The target was 6-carboxy-5,6,7,8-tetrahydropterin synthase.

Target sequence: MPIAHLSRRYHFSASHRLHADTLSAAQNQATFGKCNNPYGHGHNYTVEVCFSGPVDPATGMVTNLADLDAFAHAHLLAPFDQTNLNTLALFADLVPSTENLSIELHKIFLTYPHARLERIHIEETPNNSFDYAGPAHLPKL

Starting minibinder: MVVFTLEFYDLDMNLLHEMDYINEEGDNGAAIKYAIRIARENGYPNAFVISDEMDVRIWIEVN

The predicted pose of the binder on its target:
């Protein structure tokens, strides 16, 4: 039975500020640069979710795409689109960087019950993206 | 009606063949099953089913 890797893209817009309360103003500016702007700034995020598993011989699918889309709407698009990420509960104690956003979205999509999550890819801009596949794939190489 | 792009690759991910698959209902599962059939008939170890319209990309490891 063939294994397939389904990638599906979702798009949302949100604003954020990269700031850590444990750092001084000078440390925040040195660490985050323009992203430390106290008024924040907005991005058009692309989130690519990758699920894998055996192809169902009856349907030809790894998972029902309508079920995945409903899950993404309820758990990604509805809560995140047109928001300030800094106001969300999951970022109360986390800087809403692309890296932290990808880790938190990975936790969310791990709860999708109908296929195995392989990785999350987030594109904040063409030149700023992050891939996250779980704790074992944290960058140490 | 949805047009899927089917791409077939060797083990080193060199492109071997490319074709369109048209499905009037936009059935991703039908496109996947068709891609698997073509790949098996021709000995292609990798297949991709792509729809930009549906924002879907599927990589199939063909046995």
């Amino acid at each position: 039975m063939p294994i397939a890797h389904l990638s599906r893209r979702y798009h949302f817009s949100a604003s954020h500020r990269l700031h850590a309360d444990t750092l001084s103003a000078a440390q925040n500016q040195a660490t985050f640069g323009k992203c430390n702007n106290p008024y924040g700034h907005g991005h058009n995020y692309t989130v690519e979710v990758c699920f894998s598993g055996p192809v169902d011989p009856a349907t030809g699918m790894v998972t029902n795409l309508a079920d995945l889309d409903a899950f993404a709407h309820a758990h990604l698009l509805a809560p995140f689109d047109q928001t300030n990420l800094n106001t969300l509960a999951l970022f109360a104690d986390l800087v809403p960087s692309t890296e932290n956003l990808s880790i938190e979205l990975h936790k969310i999509f791990l709860t999708y019950p109908h296929a195995r999550l392989e990785r999350i890819h987030i594109e904040e801009t063409p030149n700023n993206s992050f891939d996250y596949a779980g704790p074992a794939h944290l960058p140490k190489l | 009606m949805v047009v899927f792009t089917l791409e077939f690759y060797d083990l080193d991910m060199n492109l071997l063949h490319e074709m369109d698959y048209i499905n009037e209902e936009g059935d991703n599962g039908a496109a996947i099953k068709y891609a698997i059939r073509i790949a098996r008939e021709n000995g292609y170890p990798n297949a991709f089913v792509i729809s930009d319209e549906m924002d879907v990309r599927i990589w199939i490891e063909v046995n």

All structures and effects on binding were computed, not measured.

## Step 1: Position 59

The first change put phenylalanine in place of binder Trp59, which lay against target His5 and shared a backbone hydrogen bond with it. Predicted engagement of the target was essentially unchanged, so the starting design remained the template, the best design so far. Phenylalanine kept both interactions, suggesting that a smaller ring sufficed.

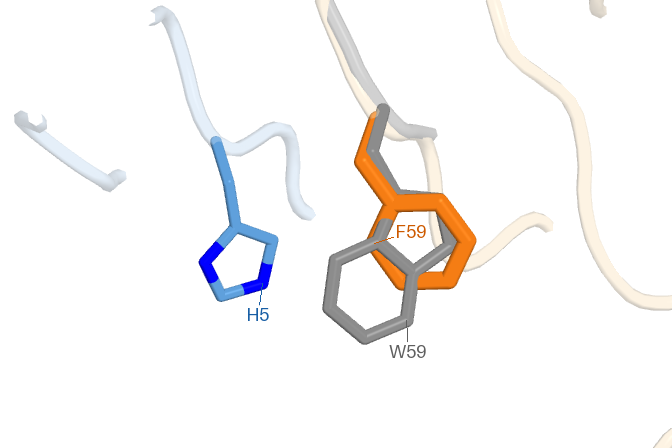
Phenylalanine (orange) in place of Trp59 (gray), with target His5 (blue). Each close-up shows one of several predicted models, with close polar atoms joined by dashes; the text goes by what most predictions agree on, which may be fewer bonds.

## Step 2: Positions 36 and 54

Alanine went in place of Ile36, which touched target Pro2 and Val55, and glutamate in place of Met54, whose backbone hydrogen-bonded to target Arg8. The pair was predicted to disfavor complex formation strongly. No reliable pose emerged; lost hydrophobic contact at position 36 was a plausible but unisolated cause.

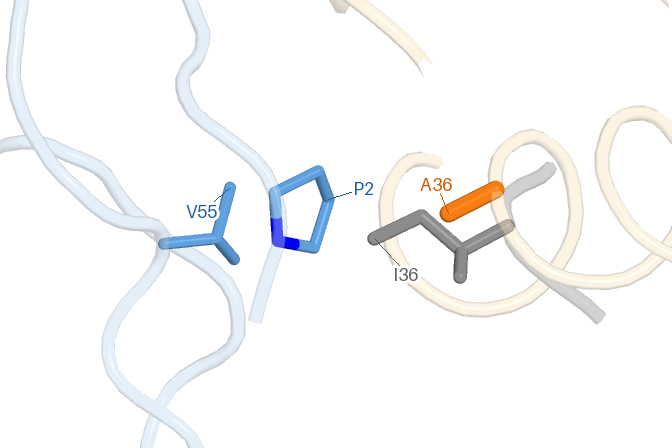
Alanine in place of Ile36, with target Pro2 and Val55.

## Step 3: Position 30

Glutamate was tried in place of Ala30, a helix residue that grazed target Thr59. Relative to the template, it seemed to leave modelled complex formation unaffected. Glutamate stayed equally peripheral, which probably explained the tolerance for its charge.

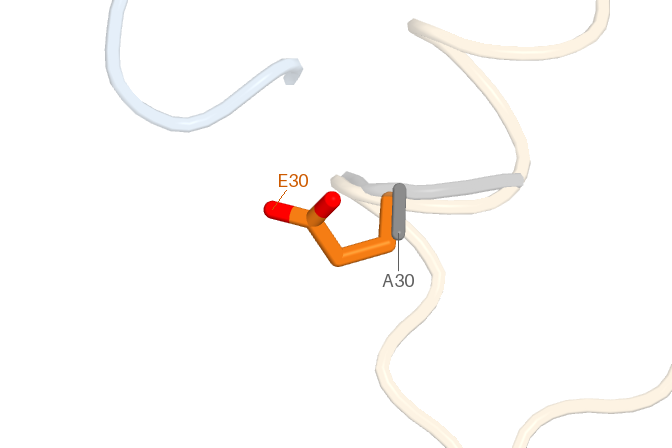
Glutamate in place of Ala30, with no target residue near enough to show.

## Step 4: Position 36

Methionine went in place of Ile36, the helix's contact with target Pro2 and Val55. Computed engagement stayed about level. Methionine reached both residues, apparently filling the same hydrophobic role. Elsewhere, binder Asn28 traded target Met61 for Leu65, and binder Val56 met target Leu6.

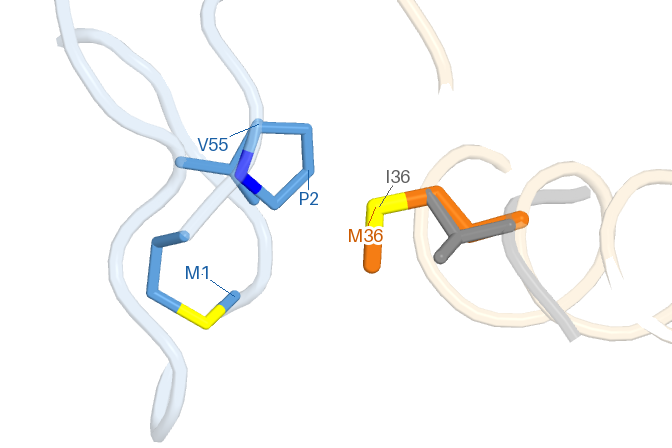
Methionine in place of Ile36, with target Met1, Pro2 and Val55.

## Step 5: Position 58

This step put glutamate in place of Ile58, a strand residue resting against target Leu6. The change likely left complex formation unaffected in the model. Glutamate touched target Ala4 and Leu6, so added contact may have offset the cost of a charge among nonpolar groups.

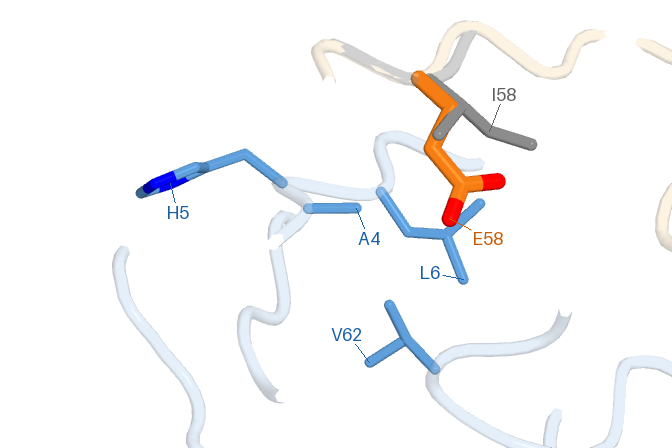
Glutamate in place of Ile58, with target Ala4, His5, Leu6 and Val62.

## Step 6: Position 54

Tryptophan went in place of Met54, the loop residue bonded to target Arg8. Compared with the template, predicted complex formation seemed about the same. The hydrogen bond survived, presumably because it used the binder's backbone, and the large ring added no contact.

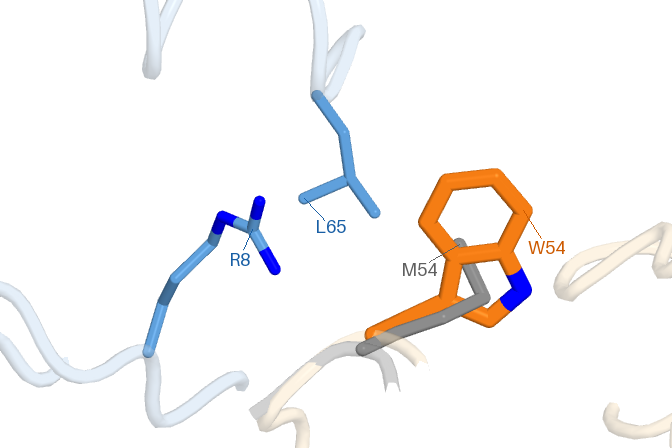
Tryptophan in place of Met54, with target Arg8 and Leu65.

## Step 7: Positions 36 and 40

Methionine in place of Ile36, which met target Pro2 and Val55, was paired with leucine in place of Arg40, which only brushed that proline. Modelled engagement persisted much as before. Methionine again held both contacts, while leucine found no consistent partner, suggesting that position 40 lay outside the useful interface.

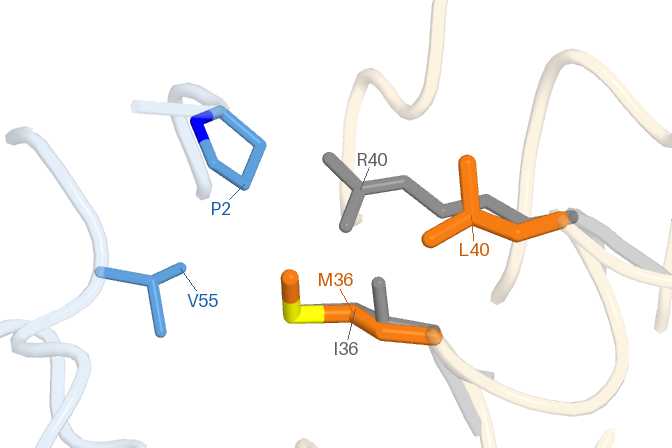
Methionine in place of Ile36 and leucine in place of Arg40, with target Pro2 and Val55.

## Step 8: Position 29

Leucine was tried in place of Gly29, which lightly touched target Thr59, Gly60 and Met61. The change was predicted to disfavor complex formation. The pose was too uncertain to assign contacts, but the helix probably passed too close to this target loop to accommodate a bulky side chain.

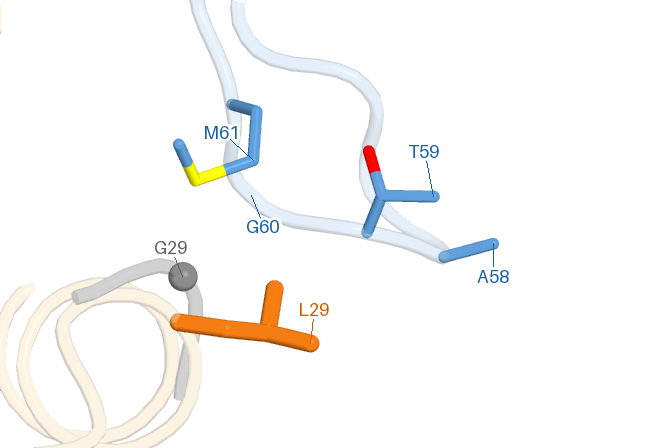
Leucine in place of Gly29, with target Ala58, Thr59, Gly60 and Met61.

## Step 9: Position 58

Valine went in place of Ile58, the neighbor of target Leu6. Relative to the template, it seemed to favor modelled complex formation, and it was carried forward. Valine still touched target Leu6, and binder Asn28 added target Leu65 while keeping Met61. A shorter side chain that retained isoleucine's strand-favoring branch may have let the binder settle more snugly.

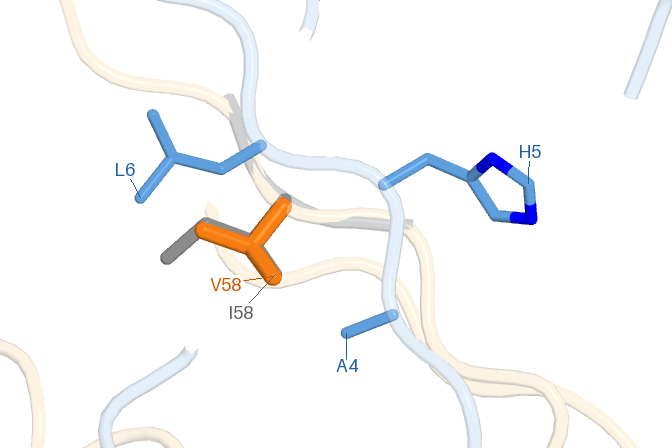
Valine in place of Ile58, with target Ala4, His5 and Leu6.

## Step 10: Positions 32 and 54

Leucine went in place of both Ile32, which contacted target Val55 and Gly60, and Met54, whose backbone bonded to target Arg8. Predicted engagement waned. Binder Leu54 kept its bond, but Leu32 lost target Val55. Altered branching at position 32 was therefore the likelier cause, although neither change was tested alone.

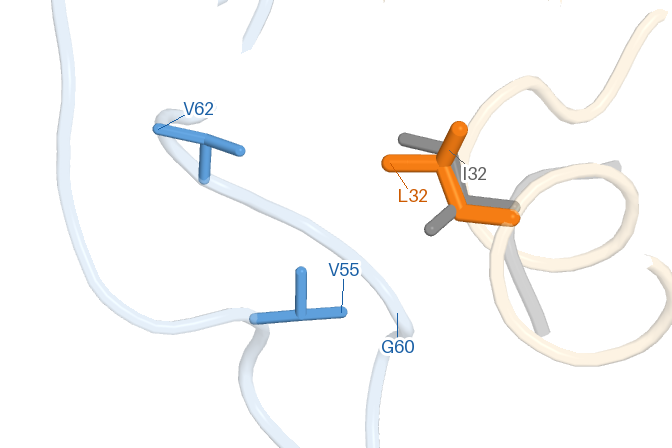
Leucine in place of Ile32, with target Val55, Gly60 and Val62.

## Step 11: Positions 57 and 59

This step combined glutamate in place of Arg57 with histidine in place of Trp59. Arg57 paired with the backbone of target Ser7 and sat near target Arg9, while Trp59 paired with and leaned on target His5. The changes likely favored complex formation in the model, and both entered the template.

Those strand contacts persisted, and binder Glu61 now also rested against target His5. Relief of repulsion between the two arginines was a reasonable explanation, though histidine's share could not be separated.

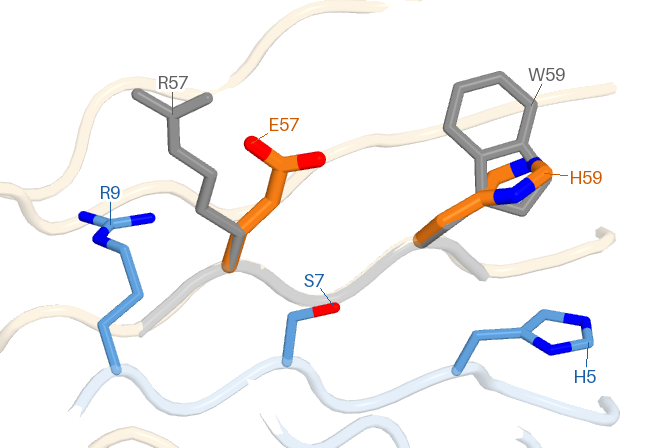
Glutamate in place of Arg57 and histidine in place of Trp59, with target His5, Ser7 and Arg9.

## Step 12: Position 60

Tryptophan was tried in place of Ile60, which touched target Pro2. Against the template, it seemed to disfavor predicted complex formation sharply. The ring still reached that proline, but the binder shifted, probably to accommodate its bulk. Despite some new contacts, binder Ile32 lost target Val55, Asp52 its salt bridge to target Arg9, and Met54 its bond to target Arg8.

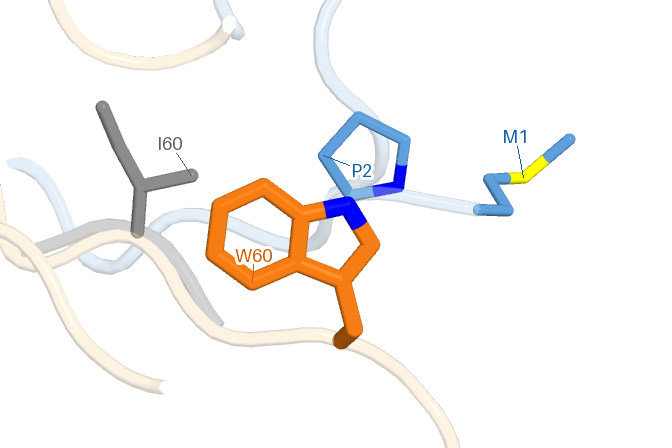
Tryptophan in place of Ile60, with target Met1 and Pro2 and the old binder overlaid on the new pose.

## Step 13: Position 57

Asparagine went in place of Glu57, the backbone partner of target Ser7. Computed engagement weakened. The backbone bond remained, so direct contacts did not explain the decline. A negative charge near target Arg9 may have helped at longer range, beyond simply avoiding repulsion.

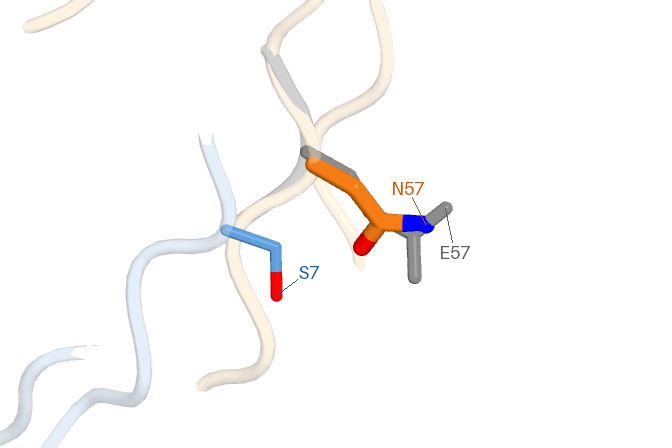
Asparagine in place of Glu57, with target Ser7.

## Step 14: Position 28

This change put leucine in place of Asn28, which lay against target Met61 and Leu65. It was predicted to favor complex formation and joined the template. Leucine touched only target Met61, so the benefit probably came from matching a nonpolar surface better than an amide did, or from steadying the helix.

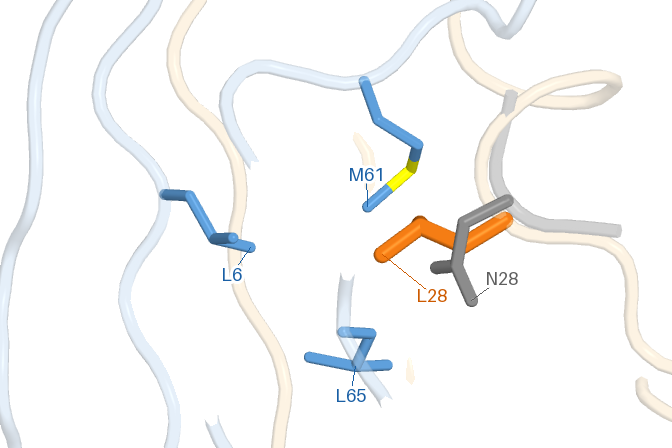
Leucine in place of Asn28, with target Leu6, Met61 and Leu65.

## Step 15: Positions 33 and 58

Arginine went in place of Lys33, which touched target Gly60 and bonded to the backbone of target Ala58, and methionine in place of Val58, beside target Leu6. Relative to the template, the pair seemed to disfavor modelled complex formation greatly.

Arginine bonded to the backbone of target Thr59 instead, and methionine spread across target Ala4, Leu6, Met61 and Val62. Binder Ile32 and Ile36 both lost target Val55, and Ile36 also lost target Pro2. The longer methionine may have pried the helix away, though arginine could have contributed.

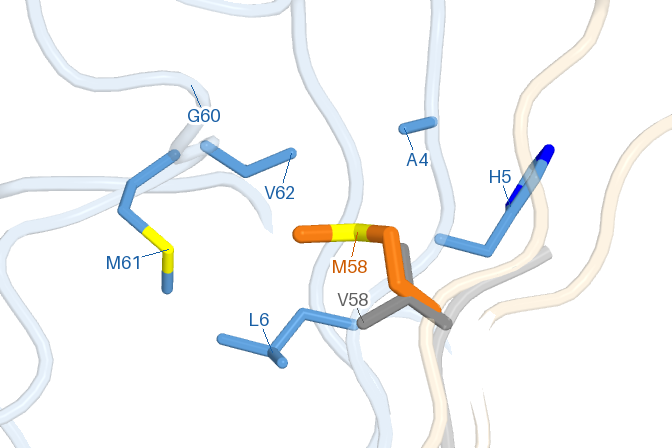
Methionine in place of Val58, with target residues including Ala4, Leu6, Met61 and Val62.

## Step 16: Position 33

Threonine was tried in place of Lys33, the partner of target Ala58 and Gly60. Predicted engagement held roughly steady. Threonine lost the hydrogen bond and only skimmed target Gly60, implying that lysine's contacts contributed little.

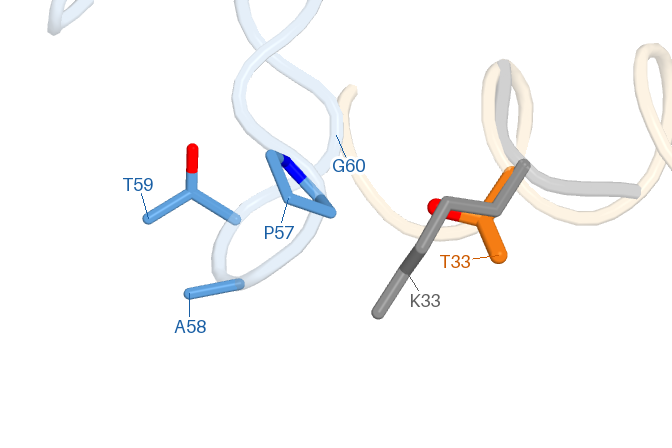
Threonine in place of Lys33, with target Pro57, Ala58, Thr59 and Gly60.

## Step 17: Positions 40 and 54

Proline went in place of Arg40, at the fringe of target Pro2, and glutamate in place of Met54, bonded to target Arg8. Together they likely left computed complex formation unaffected. Proline made no lasting contact, and glutamate preserved the backbone bond. This tolerance, albeit on a later template, pointed to alanine as the more probable problem in step 2.

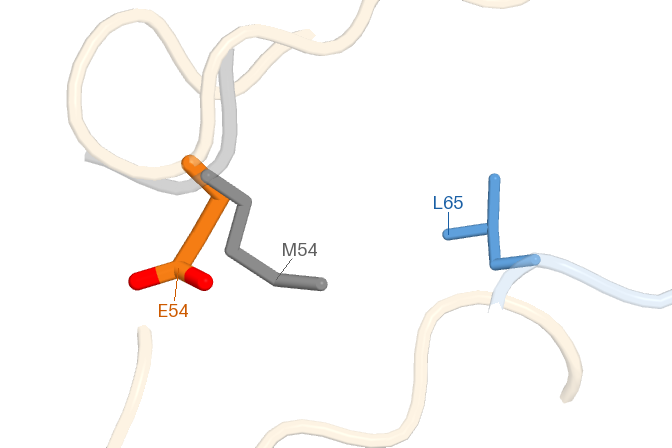
Glutamate in place of Met54, with target Leu65.

## Step 18: Positions 28 and 33

Tyrosine went in place of Leu28, which touched target Met61, and leucine in place of Lys33, which met target Ala58 and Gly60. Compared with the template, predicted complex formation seemed unaffected, and neither change was kept.

Tyrosine contacted target Met61 and Leu65 and hydrogen-bonded to the backbone of target Val62 and Thr63. Leucine lay against target Thr59 and Gly60 without lysine's bond. The new hydrogen bonds may only have repaid the cost of displacing water.

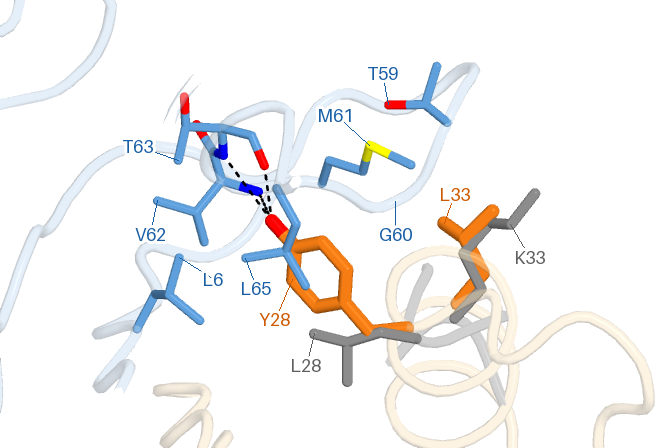
Tyrosine in place of Leu28 and leucine in place of Lys33, with target Leu6, Thr59 through Thr63, and Leu65.

## The resulting design

The best design was the template from step 14, carrying Leu28, Glu57, Val58 and His59. Its predicted binding was far better than the starting design's, and its interface was modelled with confidence.

Final sequence: MVVFTLEFYDLDMNLLHEMDYINEEGDLGAAIKYAIRIARENGYPNAFVISDEMDVEVHIEVN

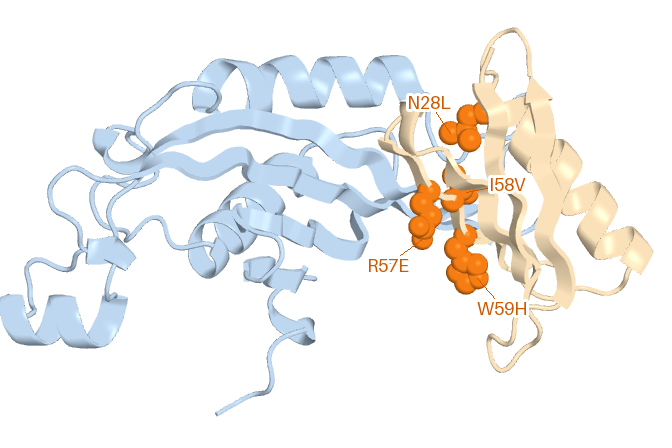
The final complex, with the target pale blue, the binder pale orange and side chains that differ from the start as orange spheres.

## What the predictions favored

The predictions favored a binder strand whose positions 55, 57, 59 and 61 paired with the backbone of target Arg9, Ser7, His5 and Ile3. Acidic side chains suited the area around target Arg9: binder Asp52 and Asp55 formed salt bridges to it, and glutamate outperformed asparagine at 57. Compact valine did best at 58, while 59 accepted different aromatic rings.

On the binder's helix, they favored leucine at 28 against target Met61, glycine at 29, isoleucine at 32, and isoleucine or methionine at 36, the last two positions covering target Val55. Binder positions 30, 33, 40 and 54 tolerated changes without gain.

The predictions argued against bulk at 29 and 60 and, less certainly because the changes came in pairs, against leucine at 32, alanine at 36, and methionine at 58 alongside arginine at 33. Every variant seen to lose contact with target Val55 had weaker predicted binding, whatever it gained elsewhere.